The target is a TrbG/VirB9 family P-type conjugative transfer protein from Pseudomonadota.

Target sequence: LIIGYRIGARGRHAPAWTPERVFDDGSKTYIQFAPDLGTTEAPPLFVIGENKQAELVNYRVQGRYYVIDRLISVAELRLGSKKQEVVRIERQRDGRS

Starting minibinder: GPDYASMSPAELWRQLREALKNPAKRREFIREIKKLIESPPPGQPPEVAAALKYLYEEAEEAQ

Structure prediction before any mutation:
């Protein structure tokens, strides 16, 4: 049972480019950005494994969406270098914690 | 050398991880990625452009 996705900034405040929502259709994952912000600079997407290793994954930019041809459990969007902005995305299996 | 211009973000990430094993390979990776950032091939996907910028900075910061 999948209830949804948790989206959270790693820093003190959410970046302006924080996705509006994340959803999937059972095969592909979609990350939806605000229409006026999603076209400027696309943050790379990383999948976080159980060993906390990050892997940059293939995604396609389609308008204000990232489309990924797989389901993801834990991911991060990372932008910048020195004061890197990070948004974490977690798939909620049953919604209980 | 590798044809970075044709690689996907995931392939470029794997290339960075290999390049970080050897300082000479790291410098070559940085040099080649910088060329692509400065002179992108026609039709380069925006996700590839973003990955190149991120990986360039990541490689530069690996000391």
């Amino acid at each position: 049972l999948i209830i949804g996705y948790r989206i959270g900034a790693r820093g003190r405040h959410a970046p302006a480019w924080t996705p509006e929502r994340v959803f999937d259709d059972g095969s592909k994952t979609y990350i939806q950005f605000a229409p006026d912000l999603g076209t400027t600079e696309a943050p790379p997407l990383f999948v976080i494994g159980e060993n906390k290793q990050a892997e940059l994954v293939n995604y396609r930019v389609q308008g204000r969406y990232y489309v990924i041809d797989r389901l993801i459990s834990v991911a991060e969007l990372r932008l910048g270098s020195k004061k890197q902005e990070v948004v974490r995305i977690e798939r909620q299996r049953d919604g209980r914690s | 050398g590798p044809d970075y211009a044709s690689m996907s973000p995931a392939e470029l990430w794997r290339q960075l991880r290999e390049a970080l094993k050897n300082p000479a390979k790291r410098r070559e990776f940085i040099r080649e990625i910088k060329k692509l950032i400065e002179s992108p091939p026609p039709g380069q996907p925006p996700e590839v452009a973003a990955a190149l910028k991120y990986l360039y900075e990541e490689a530069e910061e690996a000391q």

Every structure and outcome here comes from computed predictions, and none is measured.

## Step 1

Problem: Is the binder's A50→V variant predicted to bind better?

Solution: No, it is predicted worse. In helix 3, binder A50 rests against target A42, and with valine no reliable bound arrangement emerges. A branched side chain may be too bulky here. The starting design remains the parent sequence.

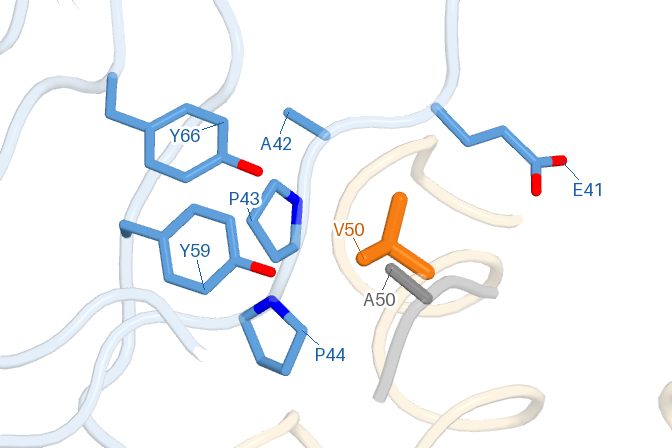
A50→V near target A42 and P44, with the old side chain gray, the new one orange and target residues blue. The close-ups each come from a single predicted structure, whose polar contacts are dashed; the description keeps to bonds found in a majority of the models.

## Step 2

Problem: Is S8→W + E47→L + K53→E an improvement over the parent sequence?

Solution: No, it is a large predicted setback. Binder S8 and E47 hydrogen-bond to target N58 and the V61 backbone, respectively, while binder K53 grazes target E41. The variant's placement is uncertain. Lost hydrogen bonds or charge repulsion could each contribute.

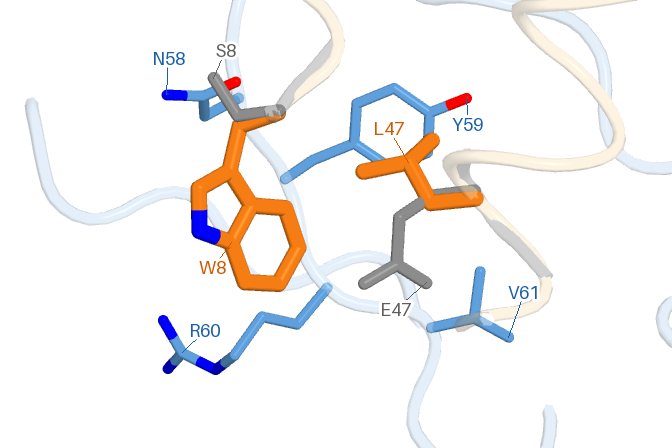
E47→L and S8→W overlaid on the parent pose, near target N58 through V61.

## Step 3

Problem: Does Y54→Q make this binder stickier to the target?

Solution: No, it is predicted to be far less sticky. Binder Y54, in helix 3, lies against target P44, F46 and R78. The glutamine variant finds no convincing fit, suggesting that this largely nonpolar patch needs a broad ring.

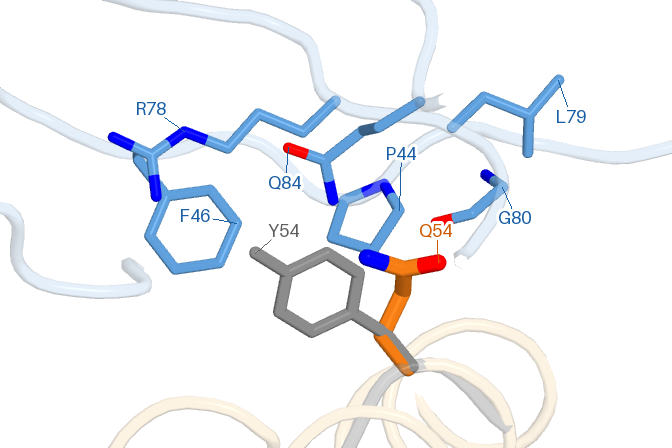
Y54→Q overlaid on the parent pose, near target P44, F46 and R78.

## Step 4

Problem: Does E47→M + Y54→K + E61→Y damage binding?

Solution: It does; predicted binding suffers greatly. Binder E47 meets target Y59 through V61, and binder E61 brushes target S81 and K82. The variant cannot be placed reliably. Losing the binder's Y54 ring is a plausible cause, though the three effects cannot be separated.

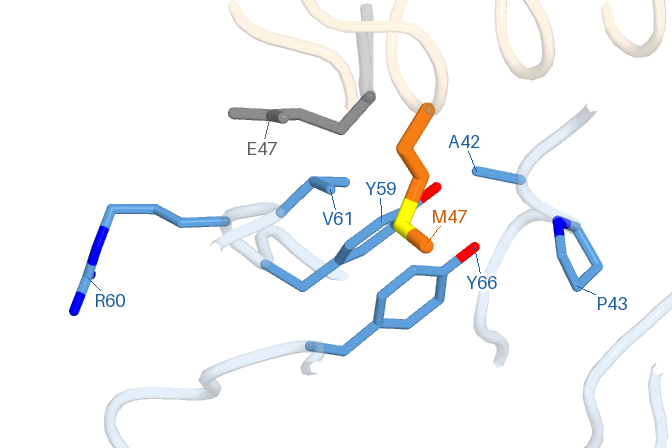
E47→M overlaid on the parent pose, near target Y59, R60 and V61.

## Step 5

Problem: Is the predicted effect of P9→L + E47→V + E57→K on affinity positive, negative or null?

Solution: Negative. Binder P9 only skims target L56 through N58, whereas binder E47 and E57 hydrogen-bond to target V61 and S81. Disrupting those bonds may matter, but the new contacts are uncertain.

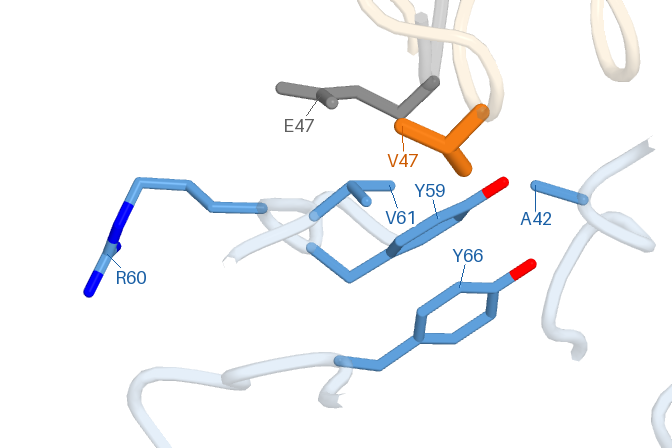
E47→V overlaid on the parent pose, near target Y59, R60 and V61.

## Step 6

Problem: Is the K53→F variant predicted to be the better binder?

Solution: No, it is predicted far worse. Binder K53, in helix 3, makes only slight contact with target E41, yet phenylalanine leaves no dependable pose. A positive charge near that acid may matter more than the contact suggests.

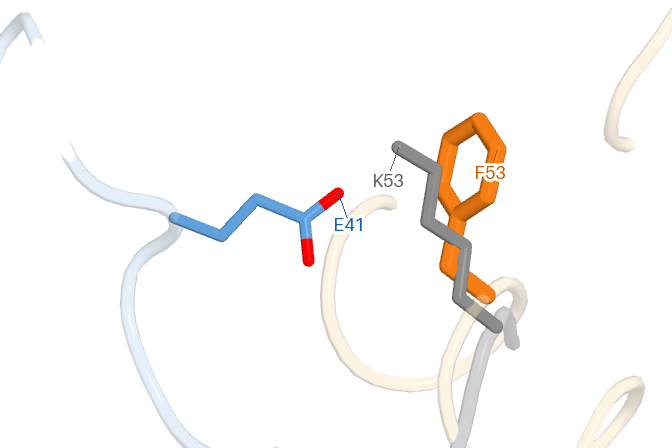
K53→F beside target E41.

## Step 7

Problem: Does A10→E + W13→K + E57→L improve on the parent sequence?

Solution: No, predicted binding declines. In helix 1, binder A10 meets target V57 and N58, and binder W13 covers target F46, E55 and L56. The variant, whose position is unresolved, gives up that aromatic surface and the side chain bonded to target S81.

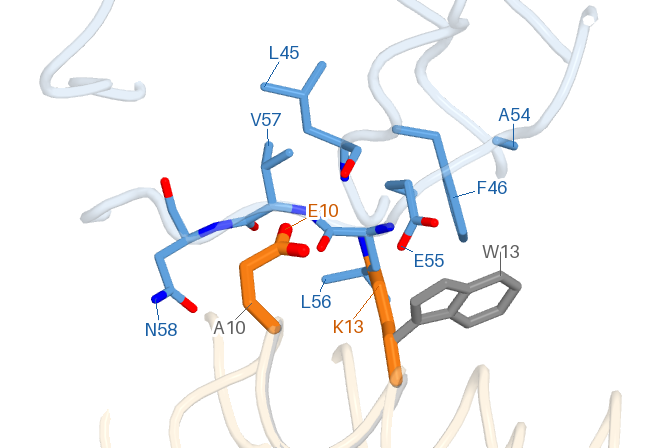
W13→K and A10→E overlaid on the parent pose, near target F46 and E55 through N58.

## Step 8

Problem: Does A51→F make the binder stickier?

Solution: No, it is predicted to be much less sticky. Binder A51 has no lasting target contact and the variant has no clear pose, so contacts do not explain the loss. Helix 3 may lack room for a ring here.

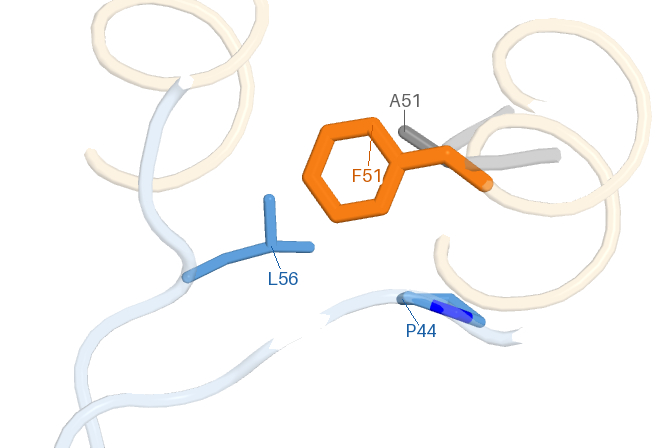
A51→F overlaid on the parent pose, near target P44 and L56.

## Step 9

Problem: Does E47→Q damage binding?

Solution: It doesn't; predicted binding improves. Binder E47, in helix 3, touches target Y59, R60 and V61 and bonds to the V61 backbone. Glutamine instead lies against target Y59 and bonds to its backbone. An amide can both donate and accept hydrogen bonds, which may suit this stretch better. The variant becomes the parent sequence.

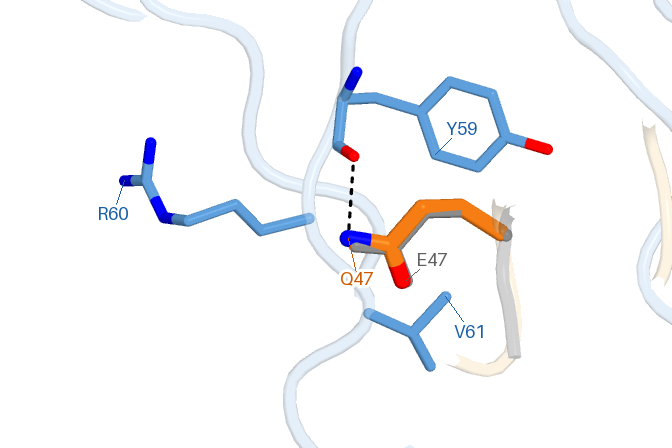
E47→Q beside target Y59, R60 and V61.

## Step 10

Problem: Is the predicted effect of A10→Q on affinity positive, negative or null?

Solution: Essentially null. Binder position 10 bonds to target N58 through its own backbone with either side chain. A salt bridge appears between binder R14 and target E55 without evident benefit, and the replacement is not kept.

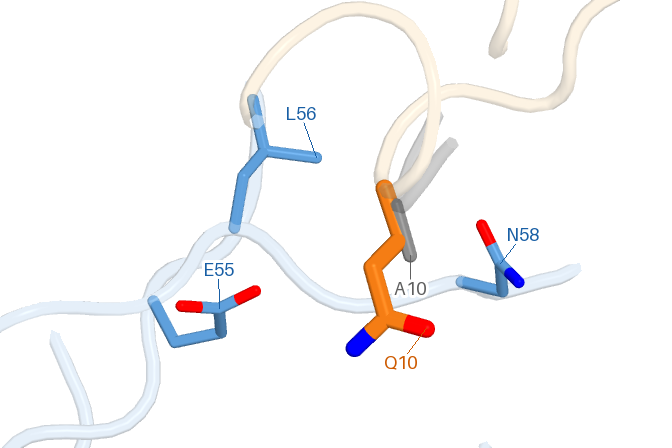
A10→Q near target E55, L56 and N58.

## Step 11

Problem: Is the P9→V + A10→E + W13→K variant predicted to bind better?

Solution: No, it is predicted far worse. Binder P9 and W13 both lean on target L56, and binder A10 bonds to target N58. With all three replaced, no trustworthy pose remains. As in step 7, losing tryptophan is a suspected but unisolated cause.

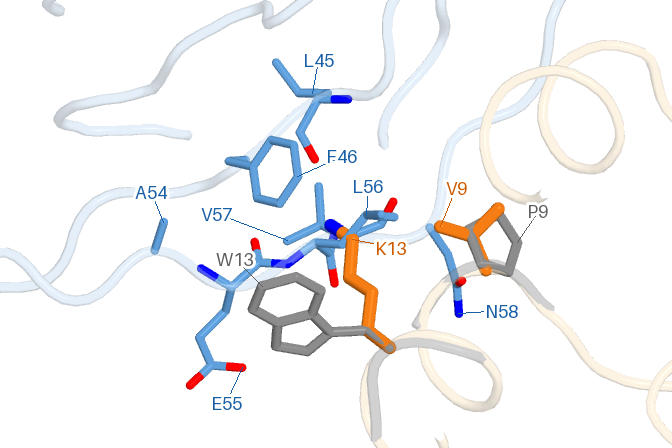
W13→K and P9→V overlaid on the parent pose, near target F46, E55 and L56.

## Step 12

Problem: Is E32→A + I33→L + Q44→L an improvement over the parent sequence?

Solution: Yes, it is a predicted improvement. These binder positions, two in helix 2 and one in a loop, make no persistent target contact before or after. Contacts leave the gain unexplained, and all three replacements are carried forward.

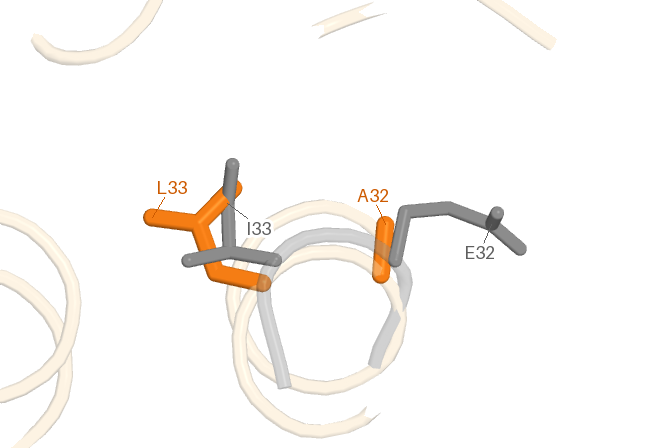
E32→A and I33→L, with no target residue close enough to draw.

## Step 13

Problem: Does L16→F make the binder stickier?

Solution: Yes, it is predicted to be far stickier. Neither side chain at this helix 1 position steadily touches the target, so the effect appears indirect. Phenylalanine might fill out the binder's core and steady its helices. It joins the parent sequence.

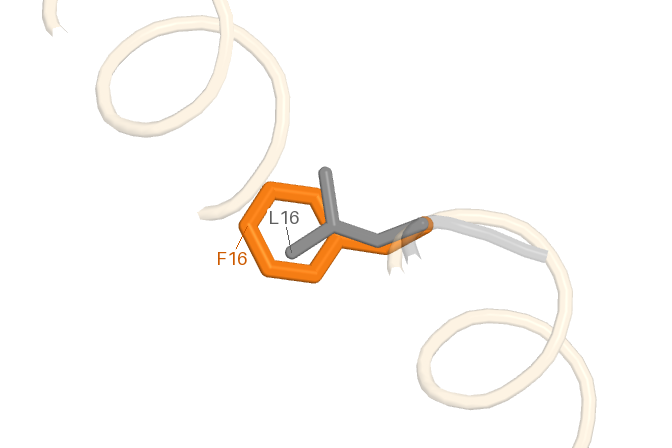
L16→F, with no target residue close enough to draw.

## Step 14

Problem: Does F16→Y + E38→D + E61→D harm binding?

Solution: It doesn't; predicted binding is about the same. Binder positions 16 and 38 stay off the interface. At binder position 61, the shorter aspartate keeps a hydrogen bond to target S81 but loses contact with target K82. The parent sequence is unchanged.

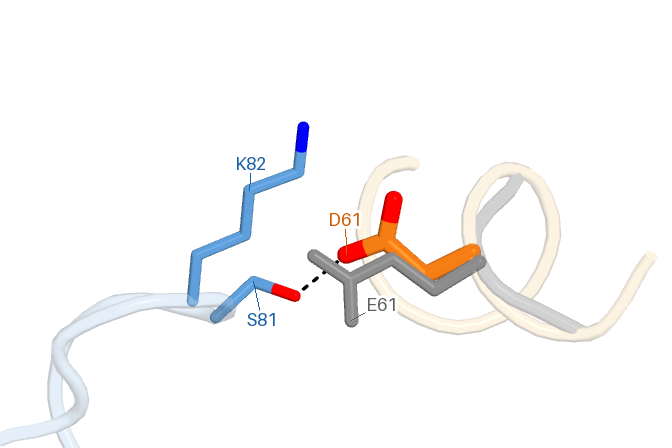
E61→D beside target S81 and K82.

## Step 15

Problem: Is the predicted effect of Q47→E + A51→E + L55→V on affinity positive, negative or null?

Solution: Strongly negative. Binder Q47 bonds to target Y59, while binder L55 and, faintly, A51 touch target L56. The variant has no credible pose. Reversing step 9, placing a charge beside a nonpolar residue and shortening the leucine could all contribute.

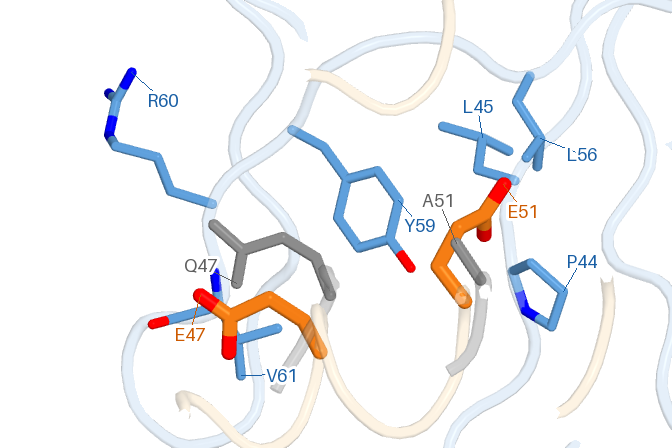
Q47→E and A51→E overlaid on the parent pose, near target L56 and Y59.

## Step 16

Problem: Is the A50→V + K53→R + Y54→E variant predicted to be the better binder?

Solution: No, it is predicted much worse. Binder A50 grazes target A42, binder K53 now forms a salt bridge with target E41, and binder Y54 covers the patch around target F46. The new contacts are uncertain. Arginine keeps the charge, so earlier steps make the other two replacements likelier causes.

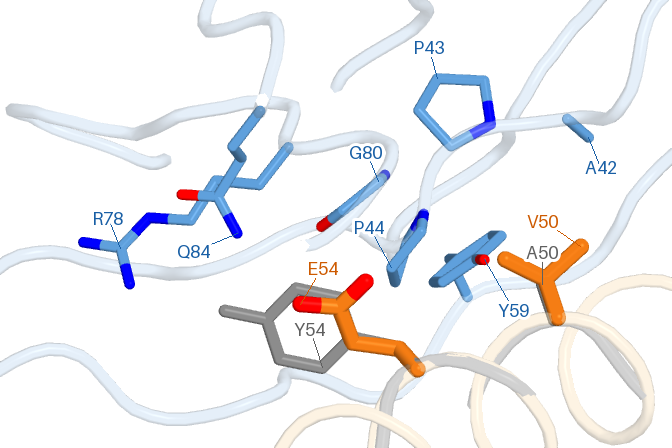
Y54→E and A50→V overlaid on the parent pose, near target A42, P44 and R78.

## Step 17

Problem: Does W13→N improve on the parent sequence?

Solution: No, predicted binding falls sharply. Binder W13 spans target F46, A54, E55 and L56, and the variant finds no reliable position. Small, polar asparagine probably cannot cover that surface.

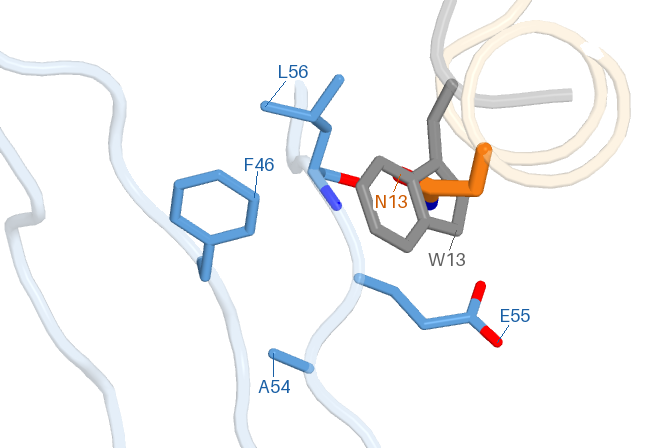
W13→N near target F46, A54, E55 and L56.

## Step 18

Problem: Does A50→I make the binder stickier?

Solution: No, it is predicted to be less sticky. Binder A50 lightly touches target A42, P44 and Y59. Isoleucine presses against target A42, P43 and P44, but binder Q47 loses its bond to the target Y59 backbone. The extra bulk may nudge helix 3 aside, which would also fit the valine result.

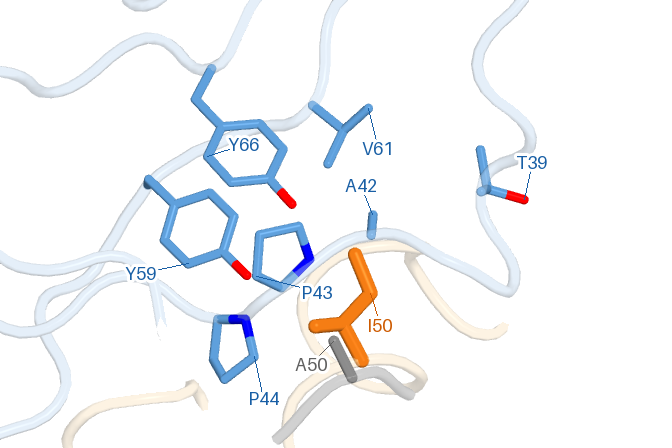
A50→I near target A42, P43, P44 and Y59.

## Step 19

Problem: Is the predicted effect of Y54→F on affinity positive, negative or null?

Solution: About null. Phenylalanine keeps binder Y54's contacts with target P44, F46 and R78 but loses its hydrogen bond to target Q84. The ring therefore seems to matter more than the hydroxyl. The parent sequence retains tyrosine.

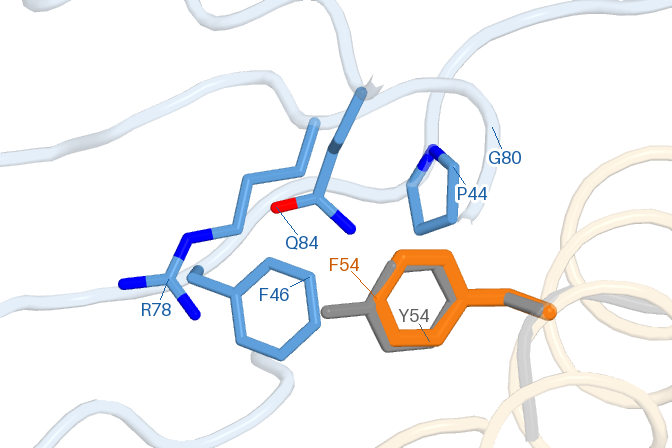
Y54→F near target P44, F46, R78 and Q84.

## The resulting design

The best design carries L16→F + E32→A + I33→L + Q44→L + E47→Q. It has a confidently modelled interface and is predicted to bind far better than the start.

Final sequence: GPDYASMSPAELWRQFREALKNPAKRREFIRALKKLIESPPPGLPPQVAAALKYLYEEAEEAQ

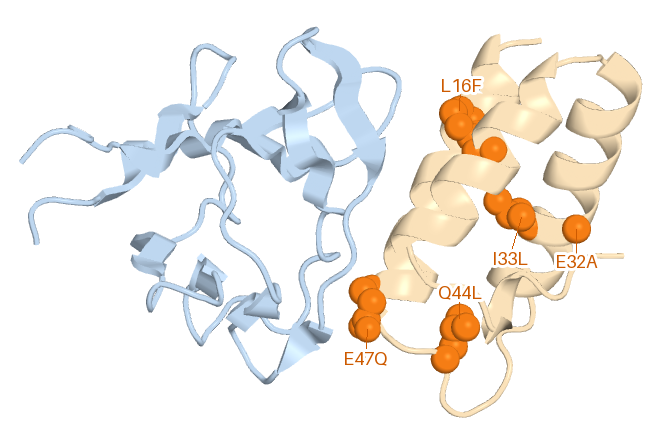
The final complex, with the target pale blue, the binder pale orange and side chains that differ from the start as orange spheres.

## What this target wants

The predictions favor two aromatic anchors on the binder: W13 against target F46 and A54 through L56, and tyrosine or phenylalanine at binder position 54 against target P44, F46 and R78. They also favor binder Q47 beside the target Y59 backbone and binder K53 facing target E41.

In the final model, binder S8 and A10 bond to target N58, and binder P46, L55 and E61 meet target V61, L56 and S81, respectively, though the worth of each contact is not isolated. Away from the interface, the predictions favor binder F16 and, as a group, A32, L33 and L44.

They disfavor polar replacements for either anchor, phenylalanine in place of binder K53, and added bulk at binder A50 or A51, where alanine fares best among the residues tried.